# Nanobody variants against a glycerophosphoryl diester phosphodiesterase

The target is a glycerophosphoryl diester phosphodiesterase from Jiangellaceae.

Target sequence: MTLTGGPPVLFAHRGAMAREPENTLPSFELALRLGATGLESDAWVSADGVVVLDHDGVVGPRFRRRPISAVPRAELPAHVPSLEELYAACGTDFELSLDVKDPAAFGPVVSVVRAAGVPPRTWLCHPSLSVVSRWREEAGDVRLVDSTRVSRLQDGVRGRARTLAARGIDAVNFHWQDWTPIYVDLFHEAGVHAFGWDAQTPKVLDRLLATGVDAVYGNHVDRLVAAAARLN

Starting nanobody, numbered sequentially rather than by an antibody scheme: EVQLVESGGGVVQPGRSLRLSCAASGFTIKDYAMSWVRQAPGKGLEWIGDIFVGGPTEYNPSLKSLVTISRDDSTNTLYLQMNSLRAEDTAIYYCAKVESGISGKFDLWGKGTLVTVSS

In silico complex, binder last:
């Protein structure tokens, strides 16, 4: 089934965003209370070096938006949490998947994660294989994820599995439509975790989990939990 | 208003090069992942490539040697350089803002610019 033989991780996409505002502490706290075993968010770094969680990486009025990188933490909207605030509110007993969209946030993210004592439970994602490969040198025990689609693989699925293993990249993350049991087996044979995203309906979740993926991402924590229970 | 406007399309002969532009208004393109996508007559959408925050790029493997995506922060403009054009490159070309999170989802599209490669 999964690579480790344990249950798949249930990543709450931006927290319990079907019920609370996305990427907020209430959303993350609710997701864990509802039974999510992982949280997903997007990481940015403020002008003064604070890692914060937000979807778009910009703040402010519609016609005067500023990138988070240009704003000190103290001037960001109150609902935008820092990564440190996430750990303070939710503890550390969950898997964390972060899209590190601003490469400048990588070092600060690793520093916060190490201080929280949870590198092996932290998964850093980027859609560029070259970016993720460069991260390996500085990531230590922090886990690395190649976020892509089958159609984008220059080397095909088998070739990508070999490349990820050779570069010490811990996981591949595909859209749910790309996964088959054969593809999951190819990555597992290489010792690489298989993650599936955009799994929003019970039918999609059942199909995706049946392939043997190690994690799923979705907006509806109740559906994630119910699908995992059906999988047995 | 938030919008993307492509330009630079037209009729070109095979073997020539062409640079398309995509002007953004209402947001700053360097703060987002941006994409080029095309649609040939009677065909589905074909992803060309992405440029991410900080400058990294990824390209469709079949097009990687023929295209280059860049942007100019001073003019808030995304570019697609295409070389060695062929008849099969005839298409409507769109720029798009990548929906935050996972590559391949787009939350804003341009209206497109037509490129016709006439043999």
């Amino acid at each position: 089934m999964t690579l480790t033989g344990g249950p798949p991780v249930l990543f709450a996409h931006r927290g319990a965003m079907a019920r609370e505002p996305e990427n907020t502490l209430p959303s993350f706290e609710l997701a864990l209370r509802l039974g999510a075993t992982g949280l997903e968010s997007d990481a940015w770094v403020s002008a003064d070096g604070v890692v914060v969680l937000d979807h778009d990486g910009v703040v402010g009025p519609r016609f005067r938006r500023r990138p988070i990188s240009a704003v000190p933490r103290a001037e960001l909207p109150a609902h935008v949490p820092s990564l440190e605030e996430l750990y303070a509110a939710c503890g550390t007993d969950f898997e964390l998947s972060l899209d590190v969209k601003d490469p400048a946030a990588f070092g600060p993210v690793v520093s916060v994660v190490r201080a929280a004592g949870v590198p092996p439970r932290t998964w850093l994602c980027h859609p560029s294989l070259s970016v993720v490969s460069r991260w390996r040198e500085e990531a230590g025990d922090v886990r690395l994820v190649d976020s892509t689609r089958v159609s984008r693989l220059q080397d095909g699925v088998r070739g990508r599995a070999r490349t990820l293993a050779a570069r010490g990249i811990d996981a591949v993350n595909f859209h749910w439509q790309d996964w088959t049991p054969i593809y999951v087996d190819l990555f597992h044979e290489a010792g690489v975790h298989a993650f599936g995203w955009d799994a929003q309906t019970p039918k999609v979740l059942d199909r995706l989990l049946a392939t043997g993926v190690d994690a799923v991402y979705g907006n509806h924590v109740d559906r994630l939990v119910a699908a995992a229970a059906r999988l047995n | 208003e938030v919008q993307l406007v492509e330009s630079g399309g037209g009729v070109v002969q095979p073997g020539r090069s062409l640079r398309l532009s995509c002007a953004a208004s209402g947001f700053t393109i360097k703060d987002y992942a941006m994409s080029w996508v095309r649609q040939a007559p009677g065909k589905g959408l074909e992803w060309i490539g992405d440029i991410f925050v900080g400058g990294p790029t990824e390209y469709n493997p079949s097009l990687k040697s023929l295209v280059t995506i860049s942007r100019d922060d001073s003019t808030n403009t995304l570019y697609l350089q295409m070389n060695s054009l062929r008849a099969e490159d005839t298409a409507i070309y769109y720029c798009a803002k990548v929906e935050s999170g996972i590559s391949g989802k787009f939350d804003l599209w341009g209206k497109g610019t037509l490129v016709t490669v006439s043999s």

All structures and binding effects described here are computed predictions, not measurements.

## Trial 1: Tyr32→Glu

Binder Tyr32, in CDR1, rests against target Val58. With glutamate there, the predicted effect is negative, and the starting sequence remains the working design. The variant has no reliable pose, but a charged side chain is probably a poorer partner for valine than an aromatic ring.

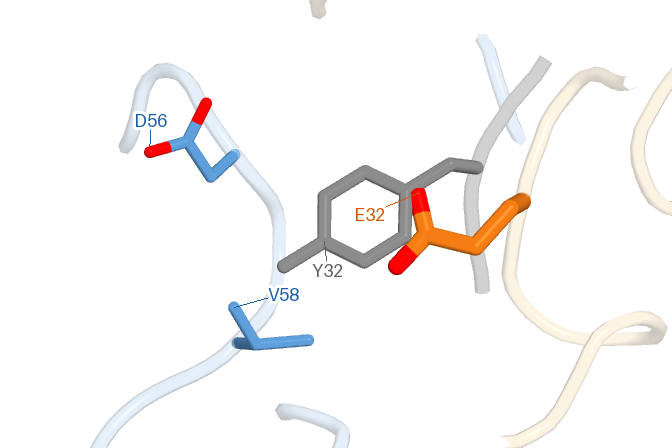
Tyr32→Glu near target Asp56 and Val58, with the old side chain gray, the new one orange and target residues blue. In every panel, a dashed line is a polar contact in that particular model; the description keeps to bonds found in a majority of the models.

## Trial 2: Val53→Asp

In CDR2, binder Val53 touches target Asp102. The modelled interaction gets weaker, so valine stays. No dependable binding geometry emerges, though repulsion between neighbouring carboxylates is a plausible cause.

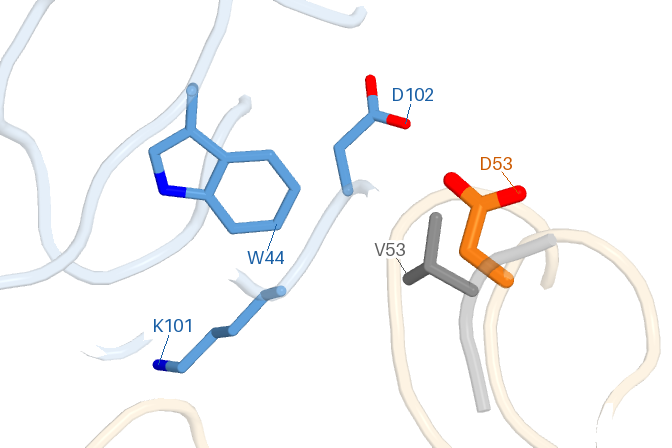
Val53→Asp, overlaid on the earlier pose, with target Trp44, Lys101 and Asp102.

## Trial 3: Pro56→Leu

Binder Pro56, also in CDR2, lies against Val131 in a target helix. Predicted affinity is lower with leucine, and the mutation is dropped. The variant's placement is uncertain, but extra nonpolar bulk does not seem to suit this spot.

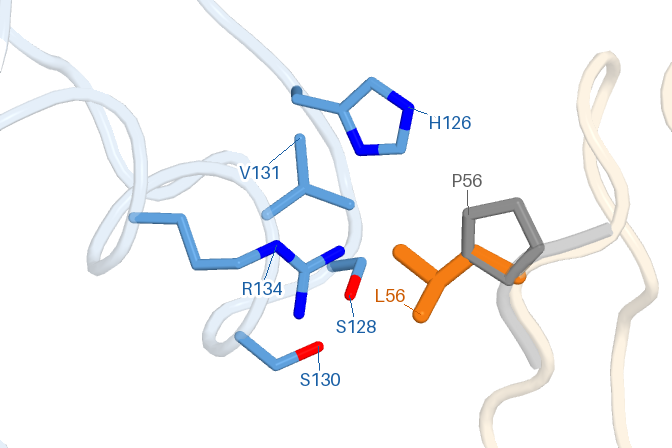
Pro56→Leu, overlaid on the earlier pose, with target Ser130, Val131 and Arg134.

## Trial 4: Glu58→Asn + Ile102→Lys

Binder Glu58 in CDR2 hydrogen-bonds to target Ser128 and the Leu129 backbone, while Ile102 in CDR3 sits against target Trp197. The modelled interface deteriorates, and neither mutation is kept. There is no trustworthy pose to inspect. Asparagine may be too short for those bonds, or lysine may fit poorly beside the tryptophan.

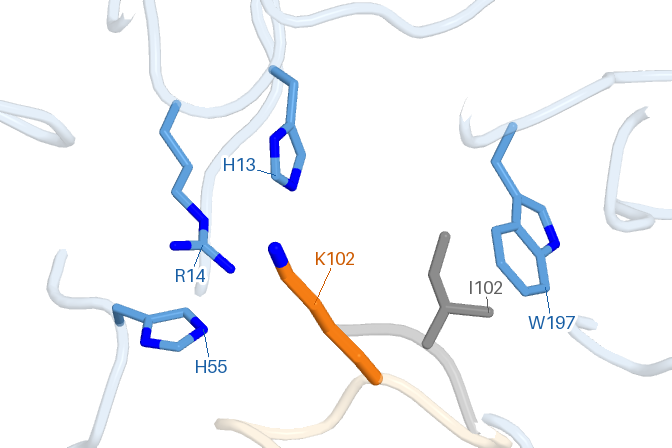
Ile102→Lys, overlaid on the earlier pose, with target His13, Arg14, His55 and Trp197.

## Trial 5: Phe52→Leu + Ile102→Asp

The ring of binder Phe52, in CDR2, covers target His126, Pro127 and Ser128, and binder Ile102 meets target Trp197. The pair has a negative predicted effect and is discarded. The variant cannot be placed with confidence. Both mutations reduce nonpolar surface, so either could be responsible.

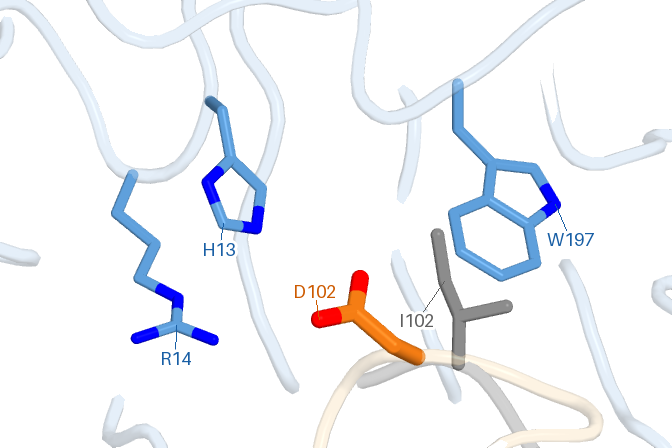
Ile102→Asp with target His13, Arg14 and Trp197.

## Trial 6: Val53→Ile

Binder Val53, which contacts target Asp102, grows by one carbon. Predicted affinity is much higher, and this variant becomes the working design.

Ile53 keeps the Asp102 contact and also reaches Trp44, on a target strand. The longer branch probably fills space beside the indole ring, burying nonpolar surface without bringing a charge close to the aspartate.

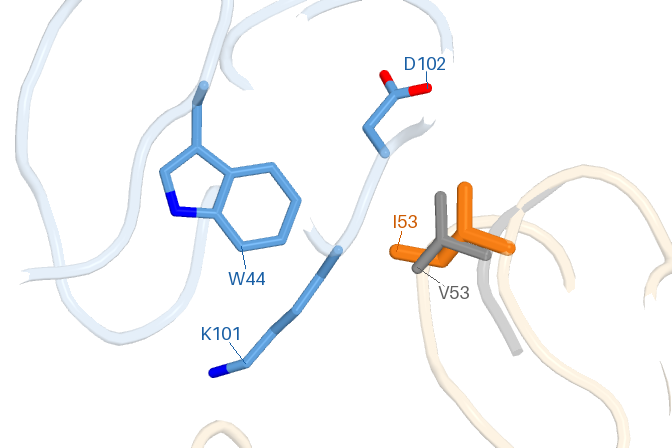
Val53→Ile with target Trp44, Lys101 and Asp102.

## Trial 7: Tyr32→Phe + Pro56→Asp

Binder Tyr32 touches target Val58, and binder Pro56 touches target Val131. The modelled interface improves, and both mutations are carried forward.

Phe32 still meets Val58. Asp56 stays against Val131 while adding a hydrogen bond to target Ser130 and a salt bridge to target Arg134. Elsewhere, binder Ile53 picks up target Pro103, and binder Ile102 picks up target Ser147. The new polar bonds along the helix are the likeliest explanation, although neither mutation is tested alone.

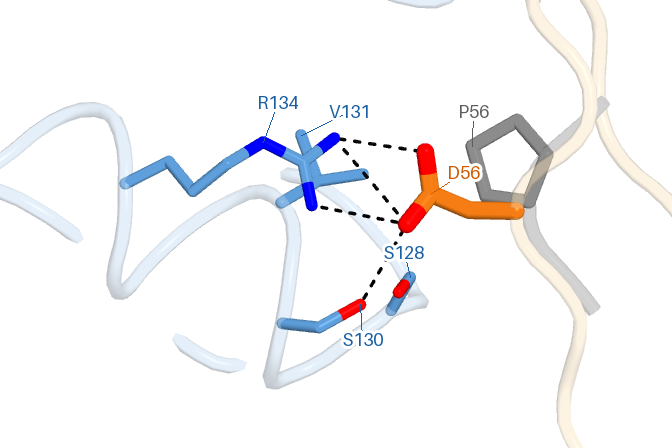
Pro56→Asp with target Ser128, Ser130, Val131 and Arg134.

## Trial 8: Asp56→Glu + Ile102→Lys

Binder Asp56 engages target Ser130, Val131 and Arg134, and binder Ile102 now lies among target Ser147, Thr148, Arg152 and Trp197. With the two replacements, the modelled interaction gets weaker and the working design stands.

Glu56 retains Val131 and the salt bridge but loses the Ser130 bond. Lys102 touches only Trp197. Binder Ile53 leaves target Pro103, while binder Ser100 gains hydrogen bonds to target His55. The lost packing and the lost Ser130 bond could both contribute.

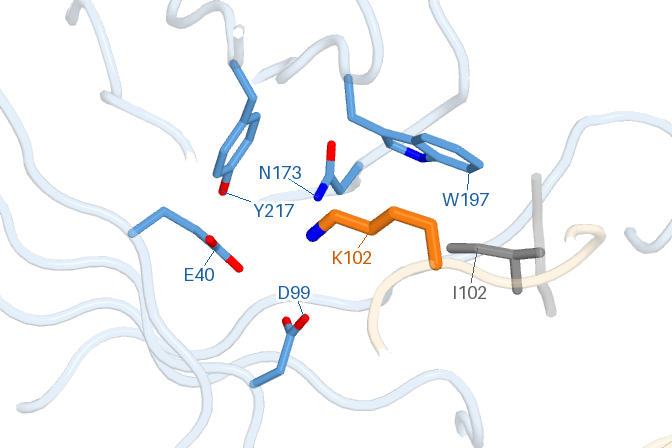
Ile102→Lys, with the earlier binder overlaid on the new pose, near target Glu40, Asp99 and Trp197.

## Trial 9: Glu58→Gln + Gly101→Pro

Binder Glu58 rests on target Ser128 and bonds to the Leu129 backbone. Binder Gly101, in CDR3, only grazes target Arg152. The predicted effect is strongly negative, so the pair is not adopted. One mutation removes a charge and the other restricts the backbone, but without a credible pose, contacts cannot explain the loss.

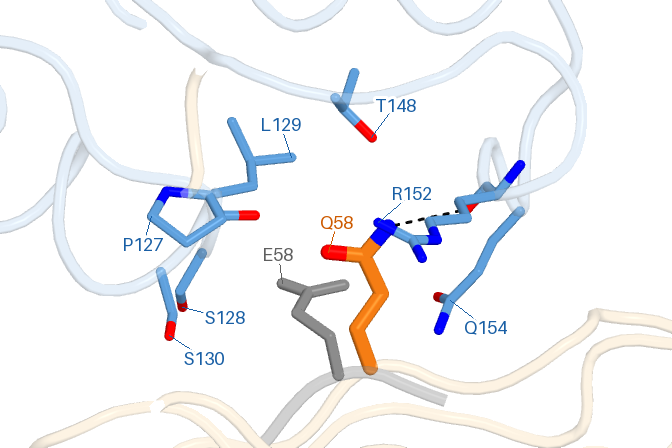
Glu58→Gln with target Pro127, Ser128, Leu129 and Arg152.

## Trial 10: Asp31→Phe + Ile102→Lys

Binder Asp31, in CDR1, contacts target Pro67, while binder Ile102 contacts target Ser147, Thr148, Arg152 and Trp197. Predicted affinity is far lower, and both mutations are set aside.

Phe31 still touches Pro67, but Lys102 has no lasting contact with the target. Hydrogen bonds between binder Ser100 and target His55 appear again, apparently without compensating. Losing the isoleucine's packing is a likely cause, though Phe31 may add to the cost.

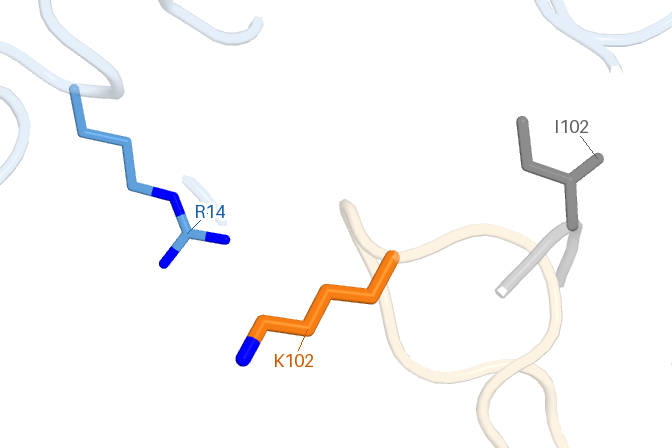
Ile102→Lys, with the earlier binder overlaid on the new pose, near target Arg14.

## Trial 11: Ser100→Asp + Gly101→Pro

In the working design's CDR3, Ser100 has no stable target partner and Gly101 just brushes target Arg152. The modelled interaction gets stronger, and both mutations join the working design.

Asp100 also lacks a stable partner, but Pro101 sits against target Pro127 and its backbone hydrogen-bonds to Arg152. Binder Tyr59 gains a backbone hydrogen bond to target Gln154. Proline may hold the loop in a useful shape. Because it is also present in trial 9, its effect or that of its companion must differ between the two pairs, and it cannot take sole credit.

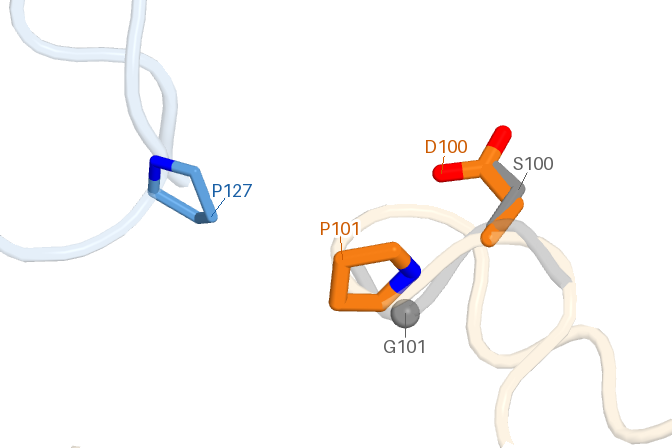
Ser100→Asp + Gly101→Pro with target Pro127.

## Trial 12: Ile53→Phe

Binder Ile53 lies against target Trp44, Asp102 and Pro103. With phenylalanine, the modelled interface deteriorates sharply, so isoleucine is retained.

Phe53 keeps Trp44 and Asp102 but loses Pro103. The hydrogen bonds from binder Asp56 to target Ser130 and from binder Tyr59 to target Gln154 also disappear. The ring is probably too large for the site and shifts the binder enough to disturb distant contacts.

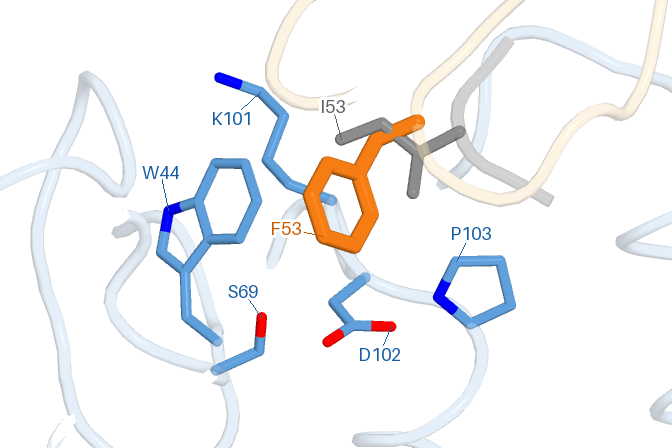
Ile53→Phe with target Trp44, Asp102 and Pro103.

## Trial 13: Glu58→Gln + Ile102→Lys

Binder Glu58 contacts target Ser128 and the Leu129 backbone, and binder Ile102 is now surrounded by target Pro127, Ser147, Thr148, Arg149 and Trp197. Predicted affinity is lower, leaving the working design unchanged.

Gln58 bonds instead to target Arg152 and the Pro127 backbone. Lys102 keeps Ser147 and Trp197 and forms a salt bridge with target Asp99, but binder Asp100 also ends up near that same negative charge. The new bonds may not repay the repulsion and reduced packing.

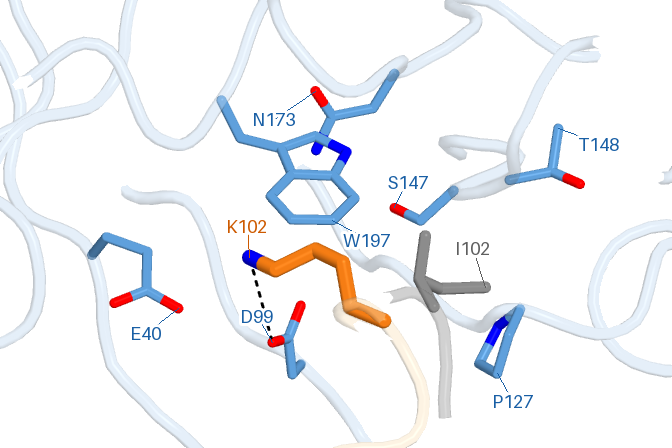
Ile102→Lys with target Asp99, Pro127, Ser147, Thr148 and Trp197.

## Trial 14: Phe52→Arg + Ile53→His

Binder Phe52 spans target His126 to Ser128, and its neighbour Ile53 meets target Trp44, Asp102 and Pro103. The modelled interaction gets much weaker, and the pair is rejected. No reliable pose is found. Putting charged or polar groups at these adjacent positions probably disrupts the nonpolar packing of CDR2.

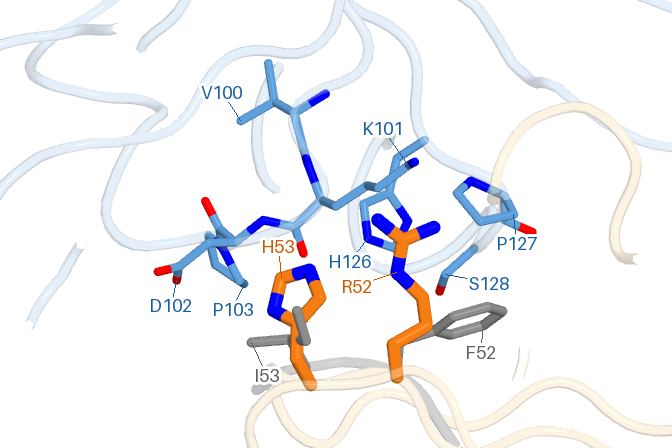
Phe52→Arg + Ile53→His, overlaid on the earlier pose, with target Asp102, Pro103, His126, Pro127 and Ser128.

## Trial 15: Phe52→Ser + Ser103→Asn

Binder Phe52 lies over target His126, Pro127 and Ser128, while Ser103 in CDR3 touches target Trp197. The predicted effect is negative by a wide margin, and neither mutation is kept. The binding geometry is uncertain. Serine presumably cannot replace the ring's broad surface, though the larger asparagine could also crowd Trp197.

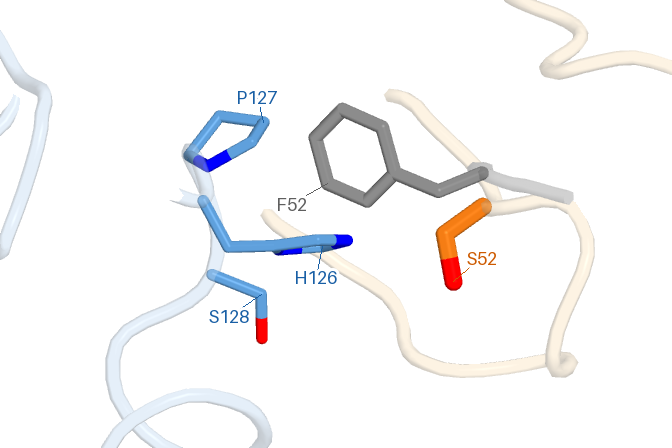
Phe52→Ser with target His126, Pro127 and Ser128.

## Final design and what the predictions favor

The best design is the one from trial 11, which differs from the start by Tyr32→Phe + Val53→Ile + Pro56→Asp + Ser100→Asp + Gly101→Pro. Its predicted affinity is much higher than that of the starting nanobody, and its interface is modelled with confidence.

Final sequence: EVQLVESGGGVVQPGRSLRLSCAASGFTIKDFAMSWVRQAPGKGLEWIGDIFIGGDTEYNPSLKSLVTISRDDSTNTLYLQMNSLRAEDTAIYYCAKVEDPISGKFDLWGKGTLVTVSS

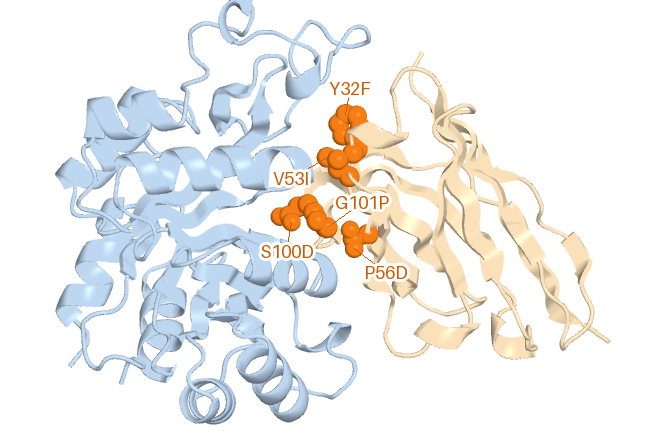
The final complex, with the target pale blue, the binder pale orange and side chains that differ from the start as orange spheres.

In CDR2, the predictions favor a medium-sized nonpolar side chain at binder position 53, against target Trp44. Single mutations make this the clearest preference: isoleucine does far better than valine or phenylalanine, and aspartate does worse than valine. The evidence for the rest of the loop comes mostly from paired mutations. It points to an aromatic ring at 52 over target His126 to Ser128, a short acid at 56 for target Ser130 and Arg134, and glutamate at 58 for the target's Leu129 backbone.

In CDR3, the favored combination is Asp100 with Pro101, followed by a nonpolar Ile102 and a small Ser103 against target Trp197. CDR1 does best with an aromatic residue at 32 beside target Val58. Binder Trp47 packs against target Arg152 and binder Asp50 forms a salt bridge with it, though neither position is varied.

The predictions argue against acids at binder positions 32 and 53, a bulky ring at 53 and leucine at 56. Every variant that replaces Phe52 or puts a charge at 102 also fares worse, always alongside another mutation, and even when that charge finds a salt bridge.